# Substitutions in a nanobody designed against GTP cyclohydrolase 1 type 2

The target, GTP cyclohydrolase 1 type 2 from Gammaproteobacteria (possibly a single domain of it): MEFKLEIYAPASEVIAIRDALNSAGAGVVGNYDSVISIVKISGFWRPNSKAQPVTGSKGEINFGEEVRIDVRCKKERVQAALDAVRAVHPYEEPAINILPLYNHEFN

The starting binder, a 115-residue nanobody: QVQLQESGGGLVQPGGSLRLSCAASGSIASIQFLGWYRQPPGKQREWVATITKSGYLLYADSVKGRFAISRDNAKNTVYLQMNDLKPEDTAVYYCNAKQDGVDSWGQGTQVTVSS

The two are predicted to dock like this:
Amino acid sequence: MEFKLEIYAPASEVIAIRDALNSAGAGVVGNYDSVISIVKISGFWRPNSKAQPVTGSKGEINFGEEVRIDVRCKKERVQAALDAVRAVHPYEEPAINILPLYNHEFN
Amino acid sequence: QVQLQESGGGLVQPGGSLRLSCAASGSIASIQFLGWYRQPPGKQREWVATITKSGYLLYADSVKGRFAISRDNAKNTVYLQMNDLKPEDTAVYYCNAKQDGVDSWGQGTQVTVSS
């Protein structure tokens, strides 16, 4: 069973996250490794008084641009991939979505 | 907050080896992520290697197969063995500890690879 990981990060961190994911065994598709997709995104956020934001100002709604990094990962590698991303990610609480893939049930 | 101090940098010829050490002011056994970053001249700091609390090893593609990260919890020390050094490995190397998303950094040690 495979998962899709969606990792939100500053564009400057893509290479580190790609390599950390590959080192953890994520992003292997057939005869290719280091396979990630990058989606340019923009969004809003408001840090609370306890946040230590890398970007943006506490108490204000901020607007900014990031990327979403998408990677396929076998179930047995997901925890290693999450640890690898958290090791290199600049944010204290990086946004990461973990979605099951049902590709194995279809041709 | 753990304090970190790097040592072992220097001048080395291409193809040579160096071993960097990072002494921590306290126990490293429970720290989630210990690692090395480097800042080449005129460039931004970049990730090199990480060892996790459970002992899993992570490497940037540019150093994979040439560098080896390790740690000695009894000595509260992290190591970076650097083999087959290349001119592009020239940088200030920083030791890093990350706990619950919060980074601690050393002051850096210079590595220069030049013929």

Residues are numbered sequentially along each chain, not by an antibody convention. All structures and outcomes described here are computational predictions, and none was checked by experiment.

## The site

The site lay mainly on two helical stretches of the target, Ala16 to Ala24 and Ala80 to Val88, and extended into a loop bearing His89, Tyr91 and Glu92. It was rich in alanine, with charged residues around it.

In the starting nanobody, framework Trp47 covered target Ala16, Asp19, Ala20 and Val88, and Asp61 formed a backbone hydrogen bond with target Asp19. Phe33 of CDR1 rested on target Asp83, Arg86 and Ala87. CDR2 supplied Thr50, Tyr56, Leu58 and Tyr59, while Lys98 of CDR3 reached target Ala87 and His89. Each trial was built on, and compared with, the best design up to that point, called the working design.

## Trial 1: Y56R and D103N

The predicted effect of Y56R with D103N was positive. In CDR2, Tyr56 had hydrogen-bonded to the backbone of target Ser23 and lain against Ala24 and Ala80. Arginine kept only the Ala80 contact and brought its positive charge close to target Arg77. Position 103, in CDR3, had no stable contact before or after.

Binder Lys98 gained a hydrogen bond to the backbone of target Arg86, which may have helped, but the contacts at the substituted positions did not explain the gain. Both substitutions entered the working design.

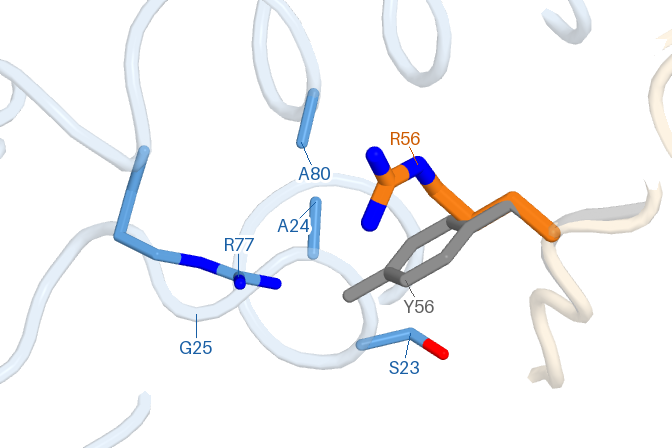
Y56R near target Ser23, Ala24, Gly25, Arg77 and Ala80, with the old side chain in gray, the new one in orange and target residues in blue. Each close-up shows one of several predicted models, with close polar atoms joined by dashes; some don't hold up in repeat predictions, and the text doesn't count them.

## Trial 2: L58Y and G101Y

Combining L58Y with G101Y had a strongly negative predicted effect, and no reliable binding pose emerged. Binder Leu58 had fitted against target Ser23, Ala24 and Ala84, while Gly101 in CDR3 only grazed target Glu92. Tyrosine may have placed a hydroxyl awkwardly on the largely nonpolar patch, or restricted the loop at 101. The pair was discarded.

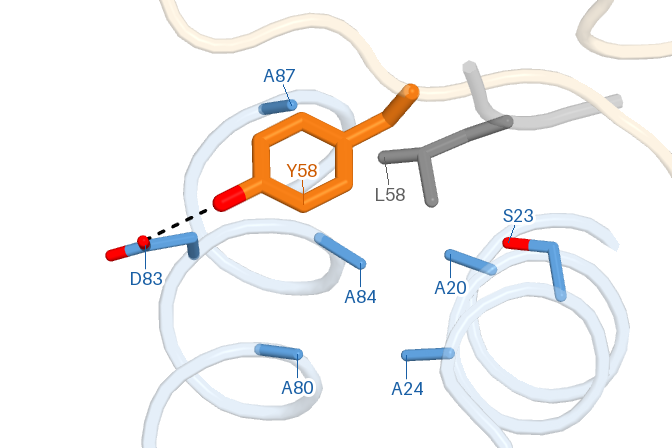
L58Y with target Ala20, Ser23, Ala24, Ala80, Asp83, Ala84 and Ala87.

## Trial 3: L57G and G101D

For L57G with G101D, the predicted effect was sharply negative, leaving the pose uncertain. Binder Leu57 and Gly101 had only brushed target Ser23 and Glu92, respectively, so lost contacts explained little. Glycine might have loosened CDR2, and aspartate might have repelled Glu92. Neither was kept.

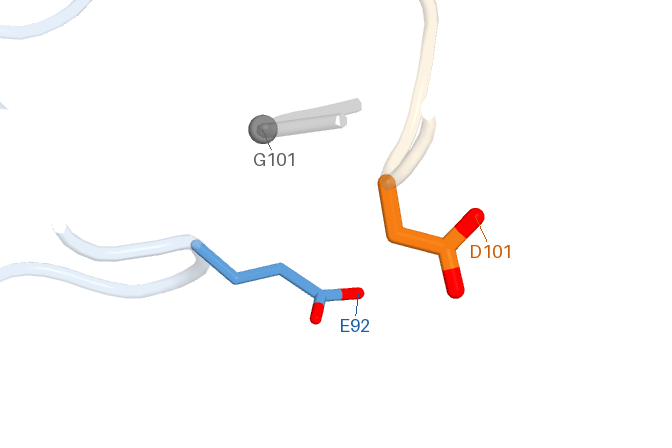
G101D beside target Glu92, with the variant overlaid on the earlier design's pose.

## Trial 4: L58E and D100G

L58E and D100G together produced a large negative predicted effect. The complex could not be modelled with confidence. Glutamate at 58 would put a charge on target alanines that cannot compensate it, a plausible cause, although CDR3 also lost Asp100 and its faint contact with target Glu92. The working design stood.

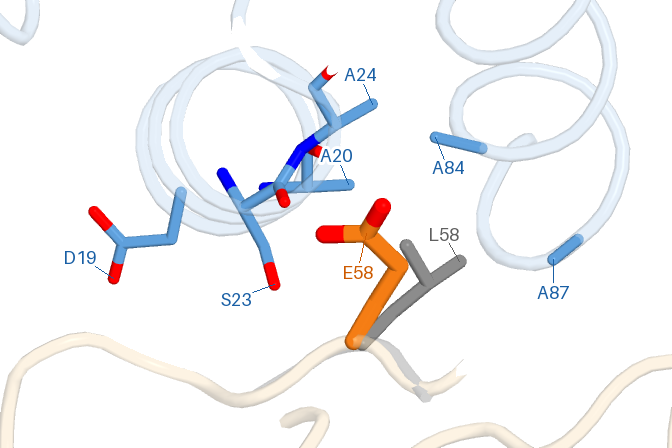
L58E overlaid on the earlier pose, near target Asp19, Ala20, Ser23, Ala24, Ala84 and Ala87.

## Trial 5: T50G and R56H

The pairing of T50G and R56H was negative in its predicted effect. Binder Thr50 had rested on target Ala87, whereas glycine made no lasting contact. His56 gave up target Ala80 and the proximity to Arg77, instead touching Ala24 and hydrogen-bonding to the Ser23 backbone. Binder Thr52 also came to lie on target Asp83.

These new contacts were evidently insufficient, perhaps because Ala87 and Ala80 had both lost cover. The variant was dropped.

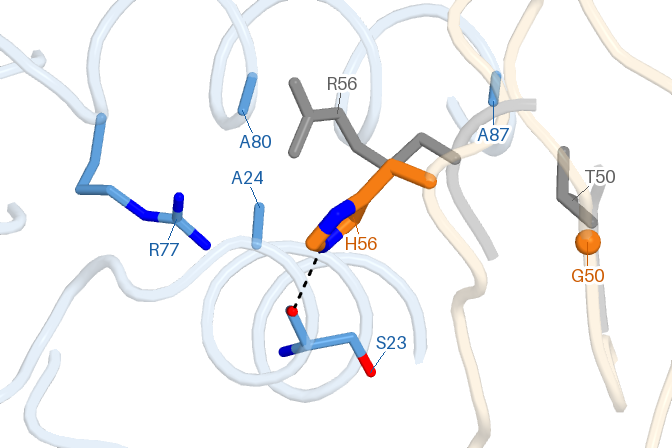
R56H and T50G with target Ser23, Ala24, Arg77, Ala80 and Ala87.

## Trial 6: Y59S and K98I

With Y59S and K98I, the predicted effect was severely negative and no dependable pose remained. Binder Lys98 had touched target Ala87 and hydrogen-bonded to the backbone of Arg86 and His89, bonds an isoleucine side chain cannot make. Tyr59 had bonded to target Ser23 through its own backbone, which serine could in principle still do. The lysine was therefore the likelier loss, though it was not tested alone. Both substitutions were rejected.

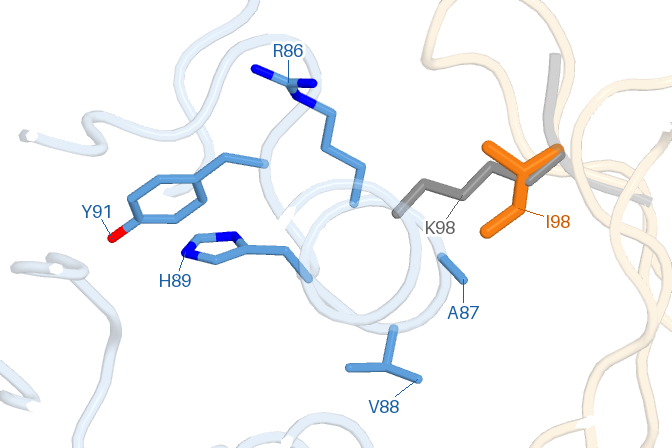
K98I overlaid on the earlier pose, beside target Arg86, Ala87, Val88, His89 and Tyr91.

## Trial 7: L57N and L58V

The adjacent CDR2 substitutions L57N and L58V had a markedly negative predicted effect, with no convincing pose. Valine is hydrophobic but shorter than leucine, and may have failed to span target Ser23, Ala24 and Ala84. Asparagine replaced a residue with little target contact but could have disturbed the local structure. The working design kept both leucines.

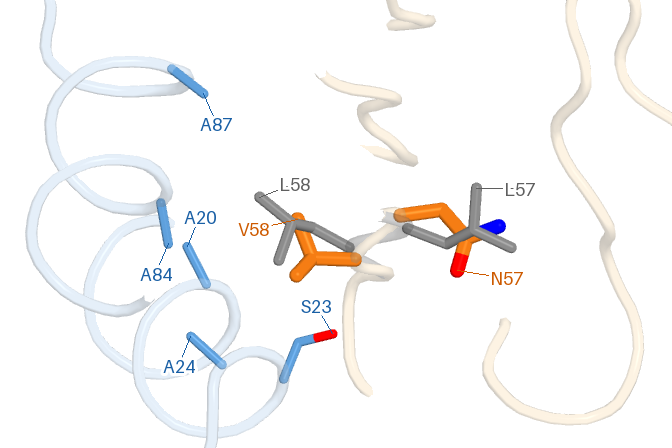
L58V and L57N overlaid on the earlier pose, near target Ala20, Ser23, Ala24, Ala84 and Ala87.

## Trial 8: L58F and Y59K

The predicted effect of L58F plus Y59K was essentially neutral. Binder Phe58 preserved the contacts with target Ser23, Ala24 and Ala84 and extended to Ala80 and Asp83. Lys59 retained the backbone hydrogen bond to target Ser23, and binder Arg56 newly touched target Gln79.

The patch thus appeared to accept a larger nonpolar residue, although broader contact brought no net gain in this pair. It was not adopted.

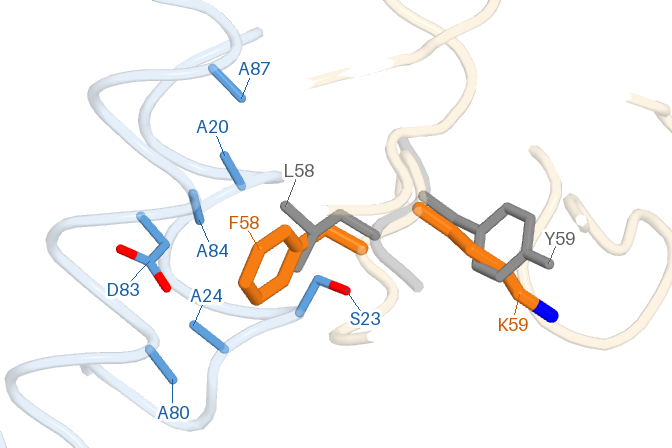
L58F and Y59K with target Ala20, Ser23, Ala24, Ala80, Asp83, Ala84 and Ala87.

## Trial 9: L58V and D100F

A strongly negative predicted effect followed L58V with D100F, and the binder could not be placed reliably. Binder Asp100 had been marginal to the interface, just reaching target Glu92. Valine at 58 had now fared badly with two different partners, strengthening the inference that it was too short for the patch around target Ala24 and Ala84. The pair was set aside.

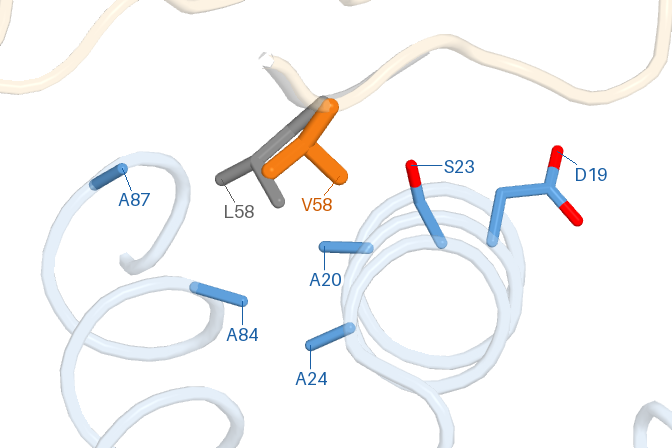
L58V overlaid on the earlier pose, near target Asp19, Ala20, Ser23, Ala24, Ala84 and Ala87.

## Trial 10: L58N and D100H

Introducing L58N and D100H gave a heavily negative predicted effect and no trustworthy pose. Asparagine resembles leucine in shape, but its amide needs hydrogen-bond partners that the target's alanine side chains cannot provide. That mismatch seemed more likely to matter than histidine at the peripheral position 100. Neither substitution was retained.

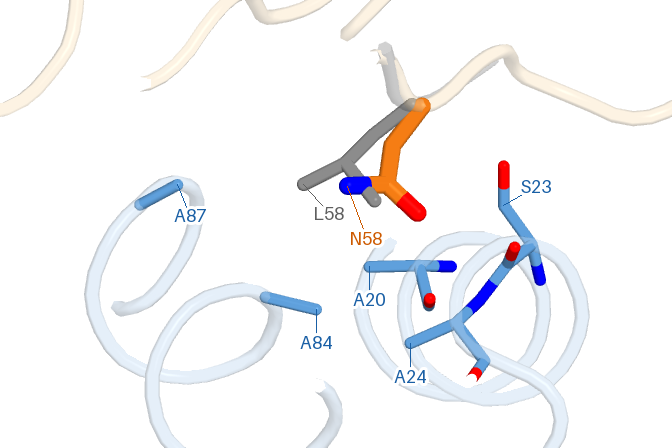
L58N overlaid on the earlier pose, near target Ala20, Ser23, Ala24, Ala84 and Ala87.

## Trial 11: Q32E and R56L

Together, Q32E and R56L had a positive predicted effect. In CDR1, Gln32 had made no stable target contact, but glutamate formed a salt bridge with target Arg86. Binder Leu56 stayed on target Ala80 while removing the positive charge near Arg77.

Both changes made chemical sense, one pairing opposite charges and the other separating like ones, but their contributions could not be distinguished. This variant, still carrying D103N, became the working design.

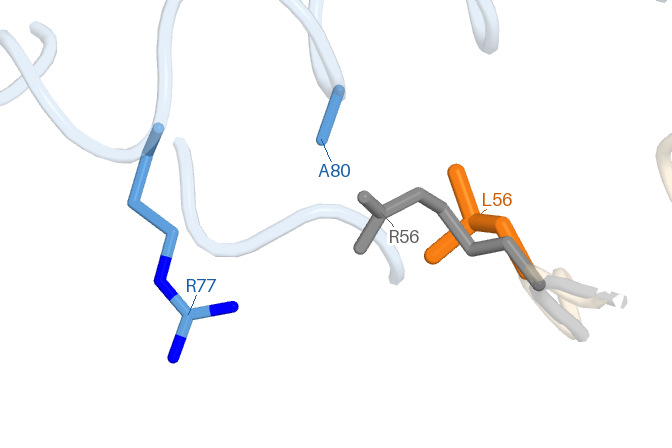
R56L beside target Arg77 and Ala80.

## Trial 12: E32M and L58I

For E32M combined with L58I, the predicted effect was negative. Binder Met32 lost the salt bridge to target Arg86 and only skimmed Asp83. Ile58 contacted the same target residues as leucine: Ser23, Ala24 and Ala84. The missing salt bridge was the more obvious explanation, although isoleucine's different branching might have contributed. The working design was unchanged.

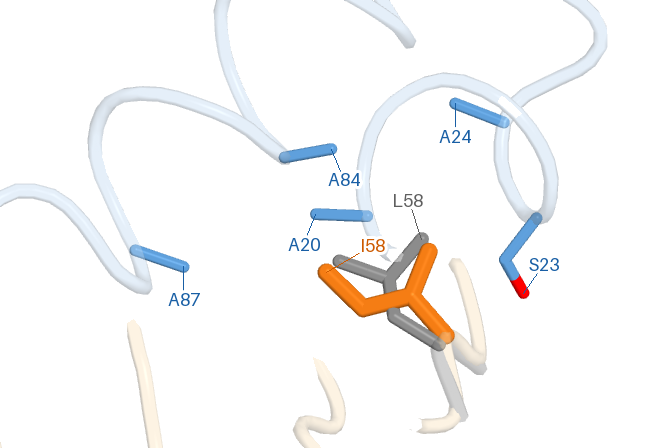
L58I with target Ala20, Ser23, Ala24, Ala84 and Ala87.

## Trial 13: L58H and Y59F

L58H with Y59F proved strongly negative in predicted effect, yielding no reliable pose. At binder position 59, phenylalanine merely removed a hydroxyl, and the bond to target Ser23 had involved the backbone. Histidine at 58 was more suspect, since its polar ring would face the alanine patch that had accepted phenylalanine. The pair was discarded.

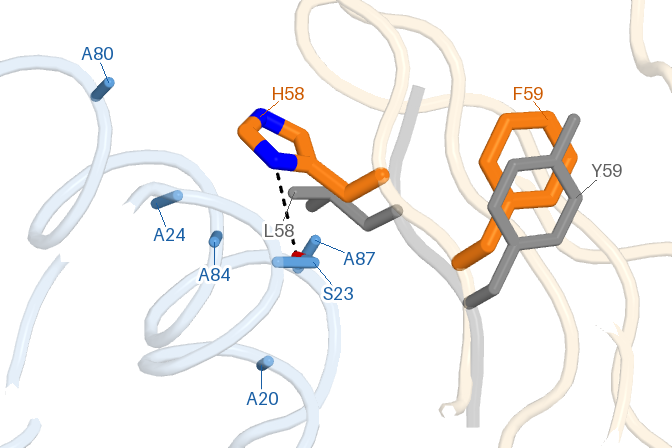
L58H and Y59F with target Ala20, Ser23, Ala24, Ala80, Ala84 and Ala87.

## Trial 14: E32R and K98R

The substitutions E32R and K98R had a large negative predicted effect. Binder Arg32 formed a salt bridge with target Asp83, but sat close to Arg86, replacing an attraction with a likely repulsion. Binder Arg98 kept the hydrogen bond to the backbone of target His89 and exchanged that to Arg86 for one to Tyr91.

Both favorable links to target Arg86 were thus lost, and the new interactions apparently did not compensate. Neither arginine was carried forward.

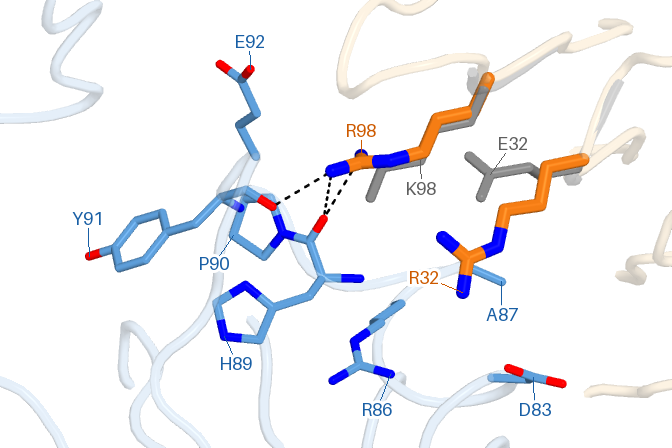
K98R and E32R with target Asp83, Arg86, Ala87, His89, Pro90, Tyr91 and Glu92.

## Trial 15: F33M and D100R

When F33M was paired with D100R, the predicted effect was deeply negative and the pose unresolved. Binder Phe33 had laid a broad, rigid ring across target Asp83, Arg86 and Ala87, which flexible methionine may not have reproduced. Arginine at 100 might have attracted target Glu92, but no such interaction could be established. Both changes were dropped.

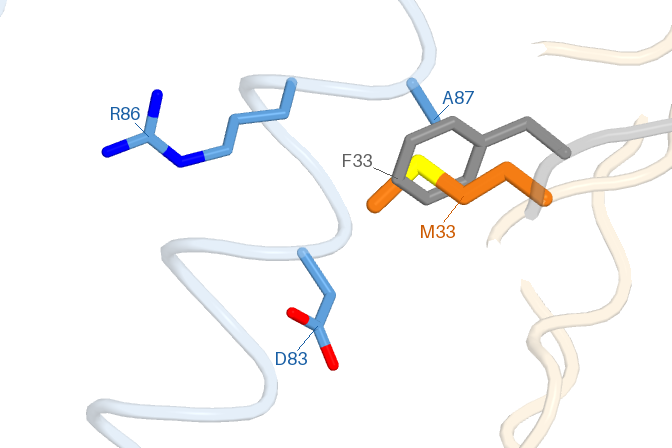
F33M with target Asp83, Arg86 and Ala87.

## Trial 16: Y59P and D100E

The predicted effect of Y59P and D100E was strongly negative. Binder Pro59 kept the backbone hydrogen bond to target Ser23, and Glu100 remained in marginal contact with target Glu92. Elsewhere, binder Leu58 lost contact with Ser23, Trp47 gained it, and Asp61 lost its backbone hydrogen bond to target Asp19. Proline's constrained backbone may have displaced its neighbors. The variant was rejected.

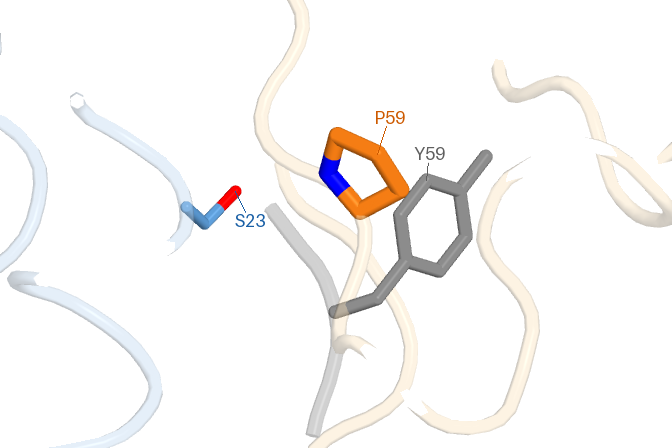
Y59P beside target Ser23.

## Trial 17: L57F and D100Y

L57F with D100Y had no appreciable predicted effect. Binder position 57 went from brushing target Ser23 to forming a backbone hydrogen bond with it, while Tyr100, like aspartate, only grazed target Glu92. Both positions seemed able to hold these aromatic residues without net benefit, and the working design was retained.

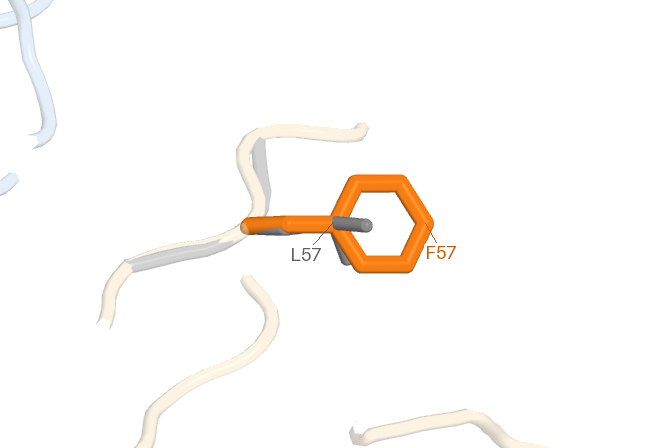
L57F, with no target residue close enough to be drawn.

## The final design

The best design was that of trial 11, which differed from the start by Q32E, Y56L and D103N. Its predicted improvement over the starting nanobody was large, and its interface was modelled with confidence.

Final sequence: QVQLQESGGGLVQPGGSLRLSCAASGSIASIEFLGWYRQPPGKQREWVATITKSGLLLYADSVKGRFAISRDNAKNTVYLQMNDLKPEDTAVYYCNAKQDGVNSWGQGTQVTVSS

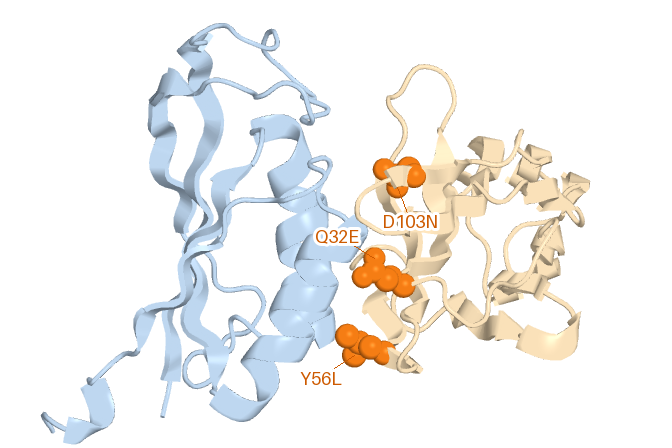
The final complex, with the target in pale blue, the binder in pale orange and side chains that differ from the start as orange spheres.

## What the target wants from a binder

The predictions favored nonpolar cover for the target's alanine-rich helices: binder Phe33 and Thr50 over Ala87, Leu56 on Ala80, and Leu58 across Ser23, Ala24 and Ala84. Trp47 covered target Ala16, Ala20 and Val88, but was never varied. At binder position 58, leucine was suitable and phenylalanine tolerated, whereas every variant with valine or a polar or charged residue fared far worse.

Around this core, the models favored glutamate at binder position 32 to pair with target Arg86, and lysine at 98 to bond to the backbone of Arg86 and His89. Binder positions 59 and 61 supplied backbone hydrogen bonds to target Ser23 and Asp19, although Asp61 also lay near the like charge of Asp19.

The predictions argued against positive charge at binder position 32, proline at 59, removing the side chain at 50, and replacing Phe33 or Lys98. Because substitutions always came in pairs, these preferences remain inferences, and extra contacts alone did not ensure a better predicted design.